Our target is a peptidase inhibitor family I36 protein from Actinomycetes.

Target sequence: MTLASQGAAQASFAQCDSTRVCGWGNNDYNWLIIERNSGLPLANHQGDANNELDSWANRSTQNARGYAEWNYGGDCMTFTRGDSDGHVAPWNSDEVSSTSTAAGC

Starting minibinder: QQVVDFSNEERSAEESQEIDGGDPVVVRPLKTLVRLNETVTVEIEFASGTVRTYPATLVNIDPSKGKVRFRVDVGNDAVVVEVRLQ

Folding the sequences together gives this model.
Amino acid sequence: MTLASQGAAQASFAQCDSTRVCGWGNNDYNWLIIERNSGLPLANHQGDANNELDSWANRSTQNARGYAEWNYGGDCMTFTRGDSDGHVAPWNSDEVSSTSTAAGC
Amino acid sequence: QQVVDFSNEERSAEESQEIDGGDPVVVRPLKTLVRLNETVTVEIEFASGTVRTYPATLVNIDPSKGKVRFRVDVGNDAVVVEVRLQ
């Protein structure tokens, strides 16, 4: 399995540790912007991570959540435990700007 | 196979989350040639002037903007840091 496309796809999702919560700035798990252990309090996204979250994965055993603004601000989206979304709809969370890995919304 | 050359160039951290309570300003891999998805040791210089080392994985390369991203492992957690080359 030496084809670039397959290796790149596996590397993108595989960048998320099997126990962590991750977010990417592009669809289909490309452009990692956040990776956090489970059970952590809210953190505000910095720099380019503050701009866009287009895909996410929660490879942990607890729900996590993302907010549209810093400091629990704006709409909340649950990152359901064990789940992933390769294409976050714009109306659900245009710009996830803060995340907590301790609970869902 | 994507590889980045980190010889003697300044490698300033872009605006990022704190690591161990500090604000990272420079990220220096201890290996000159680093492959995409390779885990290496990086030195991180903080705004305080403190220098610490961490395992880090090269996770993104953006040659058009001269930037890369490292996933820096901090204990059981991780922080993704954007690093400007040259």

Every structure and binding outcome here comes from computation, and none has been measured.

We begin with D73H/E82Q, made on the starting design, our template. Binder D73 forms a salt bridge with target R20, while E82 sits near the like-charged target D48. D73H/E82Q on the target: probable impairment, and a large one. The mutant cannot be placed reliably, so its contacts are unknown. Removing a repulsion sounds helpful, but any benefit may be outweighed by other effects of the pair. We keep the template.

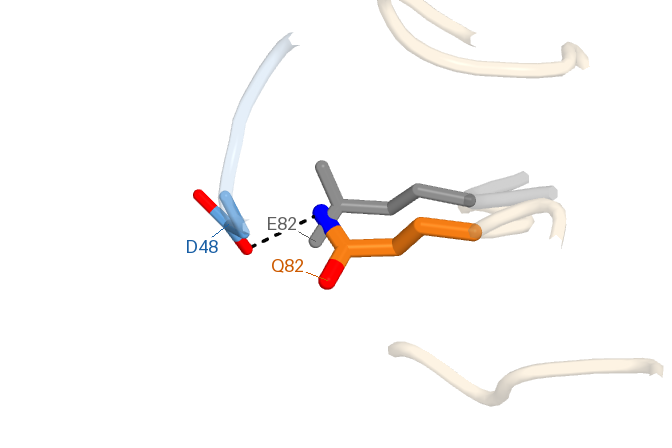
E82Q beside target D48, with the old side chain in gray, the new one in orange and the target in blue. Only one of the repeated predictions is pictured each time, with dashes for its possible hydrogen bonds; the text follows the consensus of the predictions, so the two can differ.

Now take D77P/V80N. Binder D77, in a loop, hydrogen-bonds with target R20 and N37, and V80 rests against target L32, I33 and I34. In silico, this mutant's affinity falls far below the template's, and we set it aside. No dependable pose emerges. Proline constrains the backbone and lacks an amide hydrogen, while asparagine brings a polar group to a greasy patch. Either could be responsible.

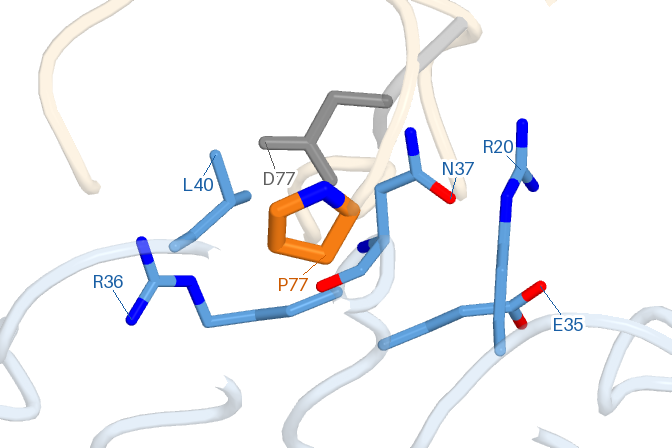
D77P laid onto the template's pose, with target R20, R36 and N37.

D77G/A78Q changes the same loop residue along with binder A78, which starts the next strand and touches target E35. In terms of predicted binding, this is a long step backward, so the template stays. The docking is uncertain. Glycine may loosen the loop, and glutamine may be too long or polar for its slot.

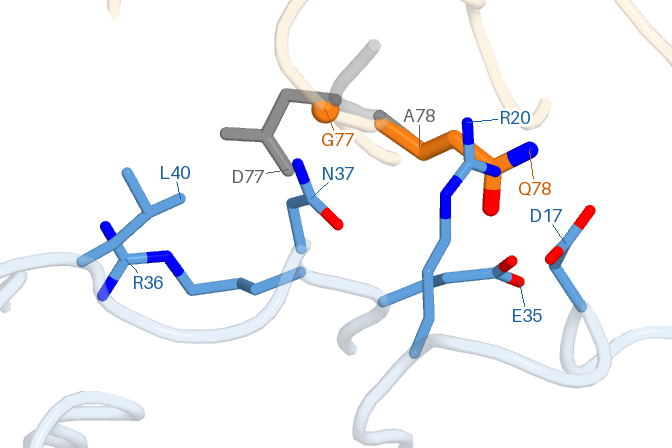
D77G/A78Q laid onto the template's pose, near target R20, E35, R36 and N37.

Next comes E15Q/R69K. Binder E15 only grazes target Q46 and G47, whereas R69 lies against target W31 and pairs with D48. Modelled binding deteriorates, and neither substitution is kept. We have no trustworthy contacts to inspect. Lysine preserves the charge, but perhaps it misses arginine's flat guanidinium group, which suits both an aromatic ring and a carboxylate.

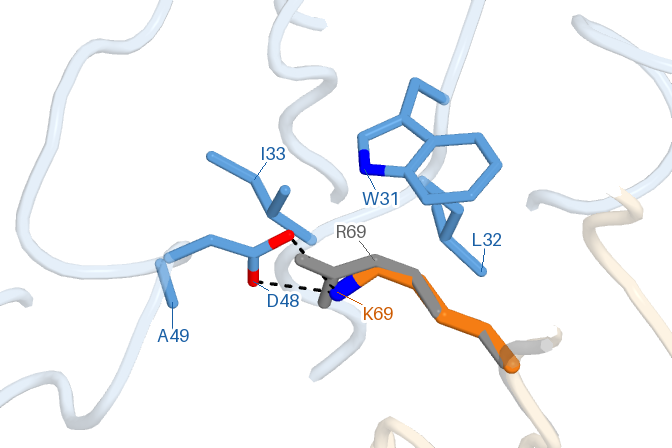
R69K with target W31, I33 and D48.

Consider V59I/E82I. Binder V59 touches target Q15 and L32 and hydrogen-bonds to Q15 through its backbone, and E82 is the acid near target D48. After V59I/E82I, the binder is expected to lose a great deal of affinity, so the template stands. The complex is poorly defined. An extra carbon at 59 might crowd a snug fit, or isoleucine at 82 might sit badly beside a charge.

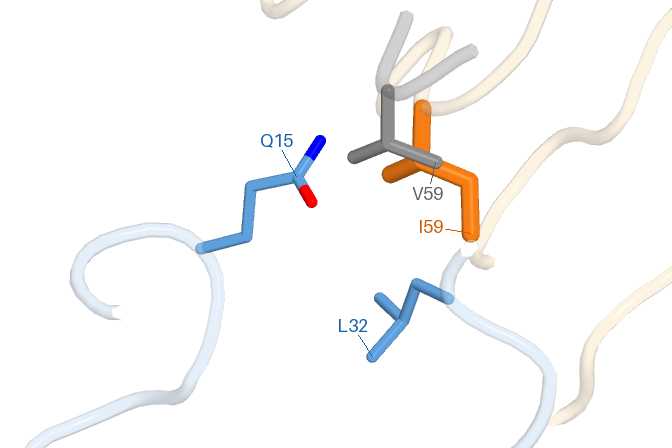
V59I next to target Q15 and L32.

In N37S/N60F, we replace two binder asparagines. N37 hydrogen-bonds to target Q15, while N60 leans on target W31 and bonds to the backbone of L32. The call here is probable impairment, by a wide margin, and we discard the pair. No convincing arrangement is found. Serine may fall short of its partner, and phenylalanine, however attractive beside a tryptophan, has no side-chain group to make asparagine's hydrogen bond.

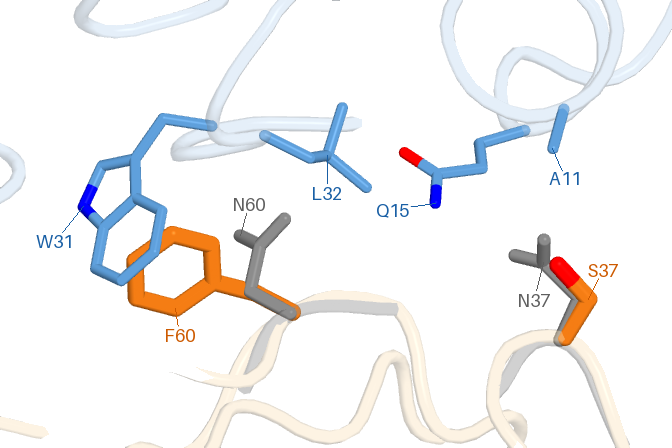
N37S/N60F laid onto the template's pose, with target Q15, W31 and L32.

E15D/N76G shortens two loop residues. Binder E15 brushes target Q46 and G47, and N76 uses its backbone to bond with target R20 and N37. In silico, affinity declines relative to the template, which we retain. The mutant's position is unclear. Glycine can still make backbone hydrogen bonds, so if it is the cause, added flexibility is a plausible explanation.

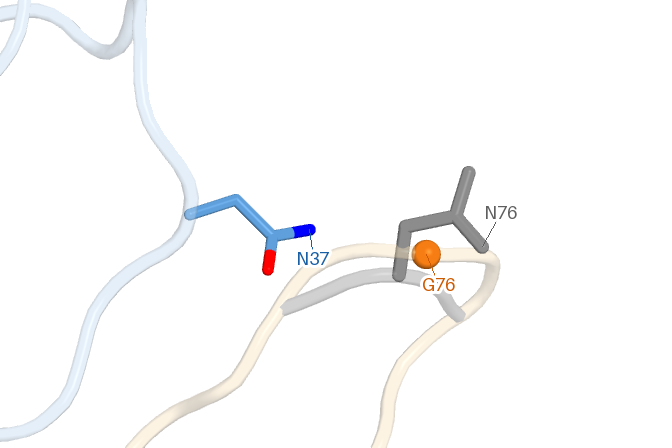
N76G near target N37.

With R69H/D77S, we alter the binder arginine that meets target W31 and D48, and the aspartate that bonds with target R20 and N37. For predicted binding, this is a major step backward, and the template is unchanged. The model settles on no clear complex. Histidine is shorter than arginine and mostly neutral, so it probably cannot sustain the salt bridge, though serine may also disturb the loop.

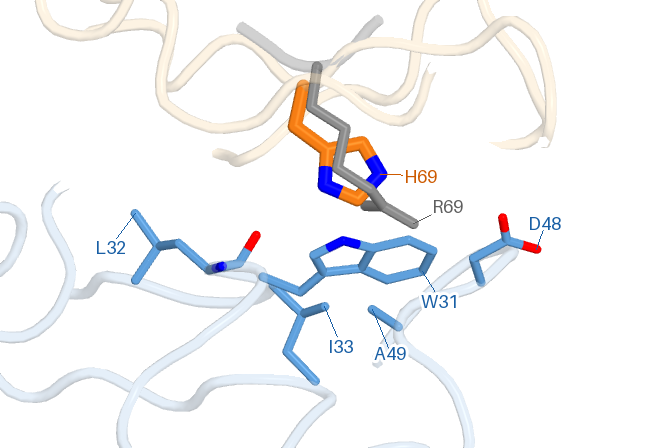
R69H with target W31, I33 and D48.

R69Q/D73A neutralizes the binder's side of the salt bridges to target D48 and R20, respectively. Computed binding deteriorates, so we drop both substitutions. The pose is unreliable, but lost charge pairing is a reasonable guess. Notice that lysine, histidine and glutamine at 69 have all appeared in losing mutants. That suggests a preference for arginine, although each came with a second change.

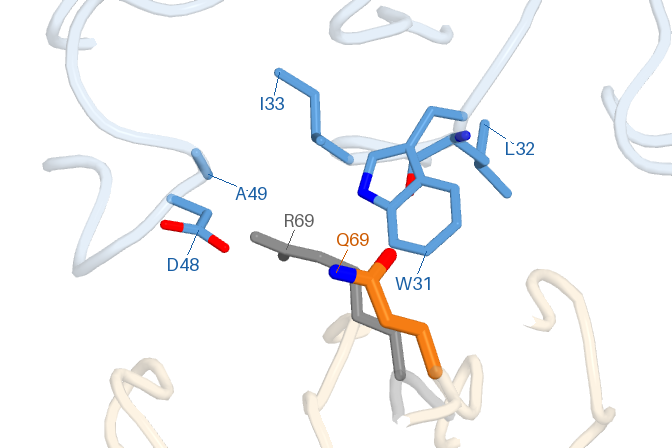
R69Q with target W31, I33 and D48.

Now look at R71A/D73E. Binder R71 is a busy residue: it bonds to the backbone of target Q15, lies along E35 and pairs with its charge, all close to the positive R20. Binder D73 pairs with that same target R20. The mutant is predicted to show a steep loss in affinity, and we stay with the template. It has no well-supported placement. Since glutamate keeps the charge at 73, the likelier cause is removing the arginine.

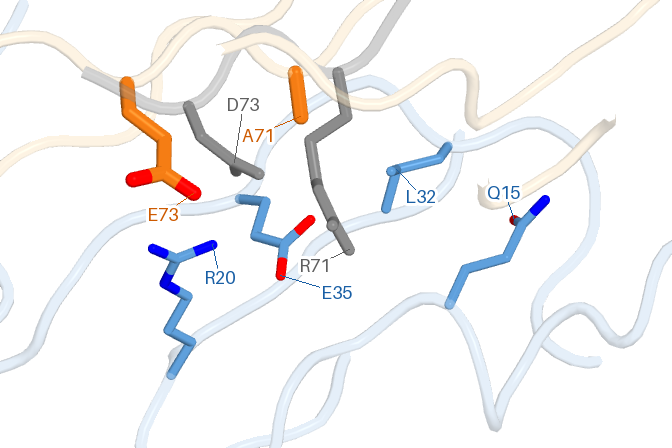
R71A/D73E among target Q15, R20, L32 and E35.

E15K/R71A combines that same truncation, at the binder residue joining target Q15 and E35, with a charge reversal at the edge near target Q46. The verdict is probable impairment, again severe, and neither goes forward. The binding geometry is unresolved. Two heavy losses now share R71A, which strengthens our suspicion without isolating it.

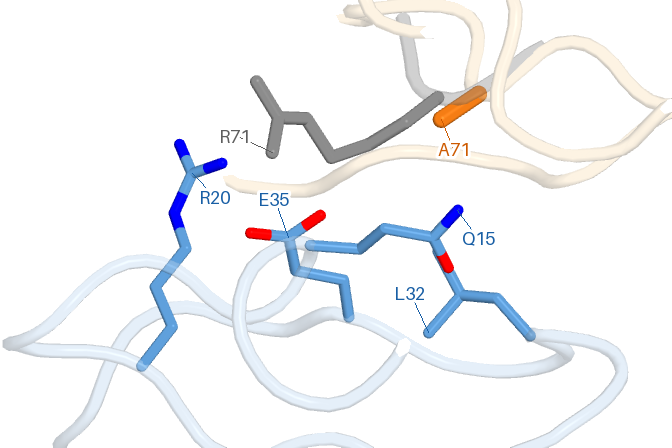
R71A with target Q15, R20, L32 and E35.

N60D/D62N swaps an amide and an acid. Both binder residues touch target W31, and N60 also bonds to the backbone of target L32. In silico, affinity drops sharply, leaving the template in place. We get no credible complex. Net charge is unchanged, so the placement of groups probably matters: if N60 donates to a backbone carbonyl, aspartate cannot take over.

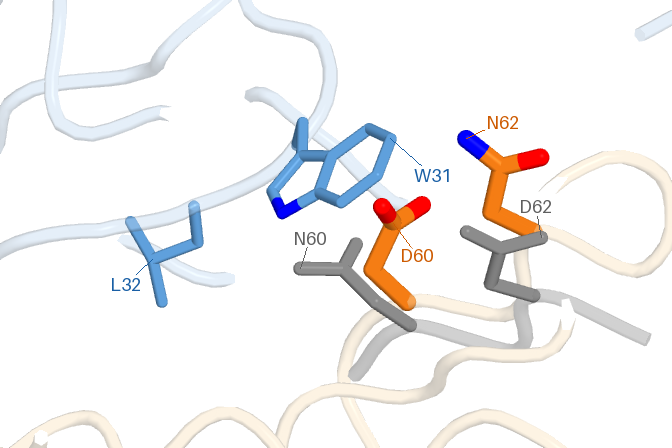
N60D/D62N beside target W31 and L32.

In R71I/V79I, binder R71 is again the link to target Q15 and E35, while V79 makes only glancing contact with E35. In terms of modelled binding, this is a step backward, and we pass it over. The interface cannot be read with confidence. Isoleucine at 71 offers bulk but neither charge nor a side-chain hydrogen bond, which may be what this polar site needs.

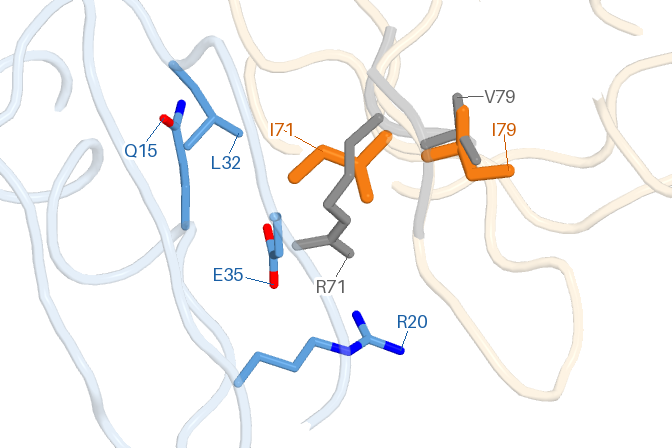
R71I/V79I with target Q15, R20, L32 and E35.

Then we have K67L/V80H. Binder K67 has no consistent partner in the template, and V80 nestles against target L32, I33 and I34. Predicted binding deteriorates badly, so the template holds. The docking remains ambiguous. Like asparagine earlier, histidine puts polar atoms against a hydrophobic stretch, though losing a positive charge at 67 could contribute too.

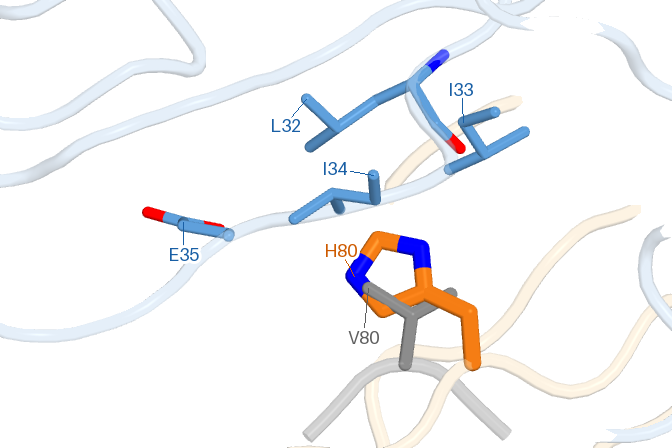
V80H against target L32, I33, I34 and E35.

Q17I/D77M makes two loop residues hydrophobic. Binder Q17 bonds to the backbone of target N44 and touches Q46, and D77 engages target R20 and N37. We expect a loss in affinity after this change, and keep neither substitution. No firm pose is available. Proline, glycine, serine and methionine at 77 have all accompanied losses, hinting that the carboxylate is useful in this arginine-rich neighborhood.

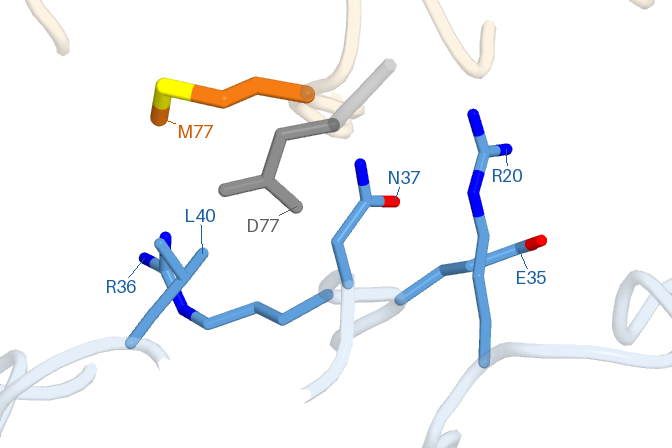
D77M with target R20, R36, N37 and L40.

Next is N76W/V79H. Binder N76 makes backbone hydrogen bonds with target R20 and N37, and V79 just skims target E35. N76W/V79H on the target: probable improvement, and a large one. This mutant becomes the template.

W76 keeps the backbone bond to target R20 but loses the one to N37, and H79 lightly touches target E35 and R36. The more striking changes are elsewhere: binder K67 now pairs with target D48, binder D77 pairs with target R36, and binder A78 meets target R20. The new side chains' own contacts do not explain the gain. Perhaps they help the loop and strand settle into a better position, but we cannot divide the credit.

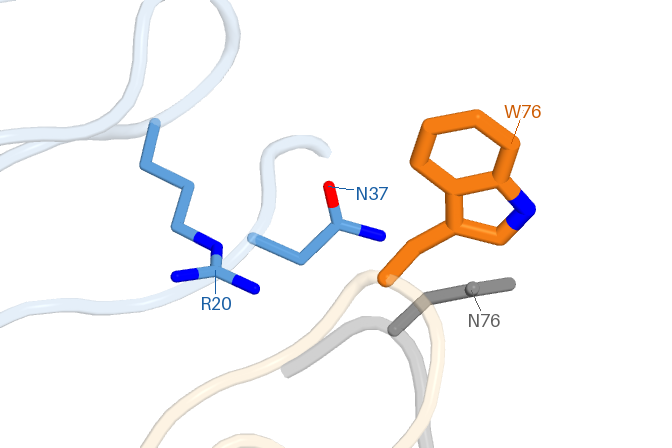
N76W near target R20 and N37.

On this template, we try E15M/R71Y. Binder E15 sits at the fringe by target Q46 and G47, and R71 reaches target Q15 and E35. In silico, affinity declines steeply, so we return to the N76W/V79H template. The mutant has no dependable orientation. Tyrosine can hydrogen-bond, but like alanine and isoleucine it cannot supply a positive charge for target E35. That may be the common problem, although position 15 changes as well.

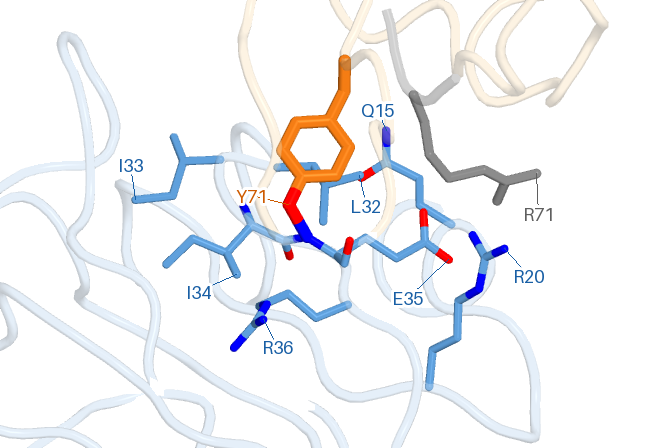
R71Y with target Q15, R20, L32 and E35.

Now E14T/A78V. Binder E14 has no lasting contact with the target, while A78 touches target R20 and E35 and makes a backbone hydrogen bond with R36. In terms of predicted binding, this is an improvement over the template, and we carry both substitutions forward.

T14 brushes target Q46. V78 lies against target R20, E35 and R36, though the backbone bond is no longer seen. Binder W76 regains a backbone bond to target N37, D77 reaches target L40, and V80 adds target E35. In exchange, binder Q17 loses its bond to target N44, V59 its packing against target Q15, and D73 its salt bridge with target R20, so that bridge looks dispensable here. Valine suits a strand and may fit the carbon stems of these charged side chains better than small alanine or long, polar glutamine. Threonine may contribute too.

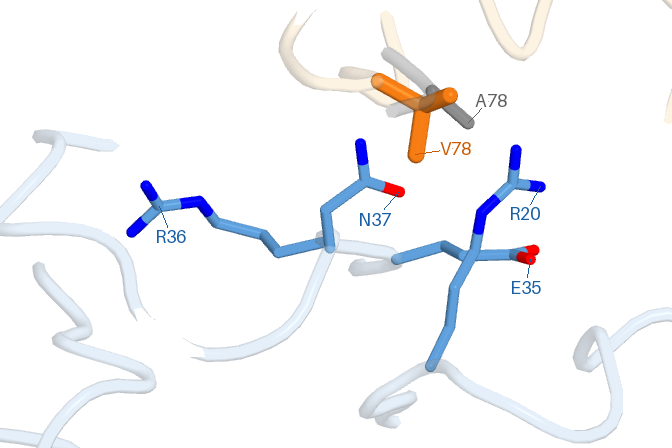
A78V among target R20, E35, R36 and N37.

That gives us the best design overall, E14T/N76W/A78V/V79H. It is predicted to bind far better than the start, and its interface is modelled with confidence.

Final sequence: QQVVDFSNEERSATESQEIDGGDPVVVRPLKTLVRLNETVTVEIEFASGTVRTYPATLVNIDPSKGKVRFRVDVGWDVHVVEVRLQ

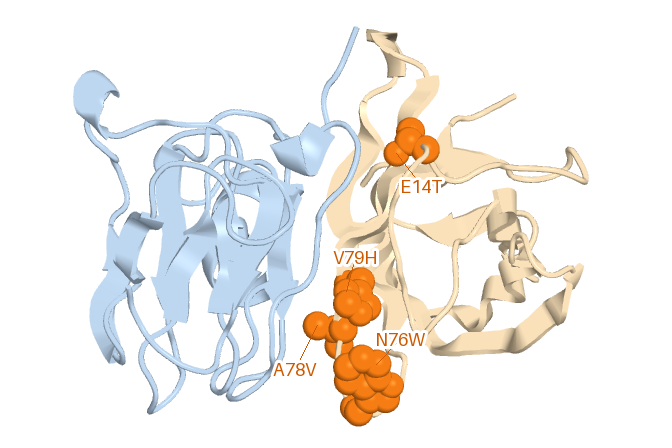
The whole final complex, with the target in pale blue, the binder in pale orange and the side chains that differ from the start as orange spheres.

So what does this target want? Because substitutions always came in pairs, we can only infer each position's preference. The predictions favor a binder sheet lying against the target from W31 to R36, with compact hydrophobic side chains: V80 on target L32 through E35, V59 on target L32, and V78 against target R20, E35 and R36.

Around that core, they favor matched charges and hydrogen bonds. Binder R71 pairs with target E35, R69 and K67 pair with target D48, and D77 pairs with target R36. Binder N60 and D62 flank target W31, with N60 bonding to the L32 backbone, and binder N37 bonds to target Q15. In the loop, they favor bulky W76, which ends up against target L40, accompanied by H79.

They disfavor polar residues at binder position 80, a long polar side chain at 78, glycine or proline in the 76–77 loop, and replacing R69, R71, N60 or D77. Even an apparent flaw, binder E82 beside target D48, survives in the best design, and neither mutant that removes it is predicted to bind better.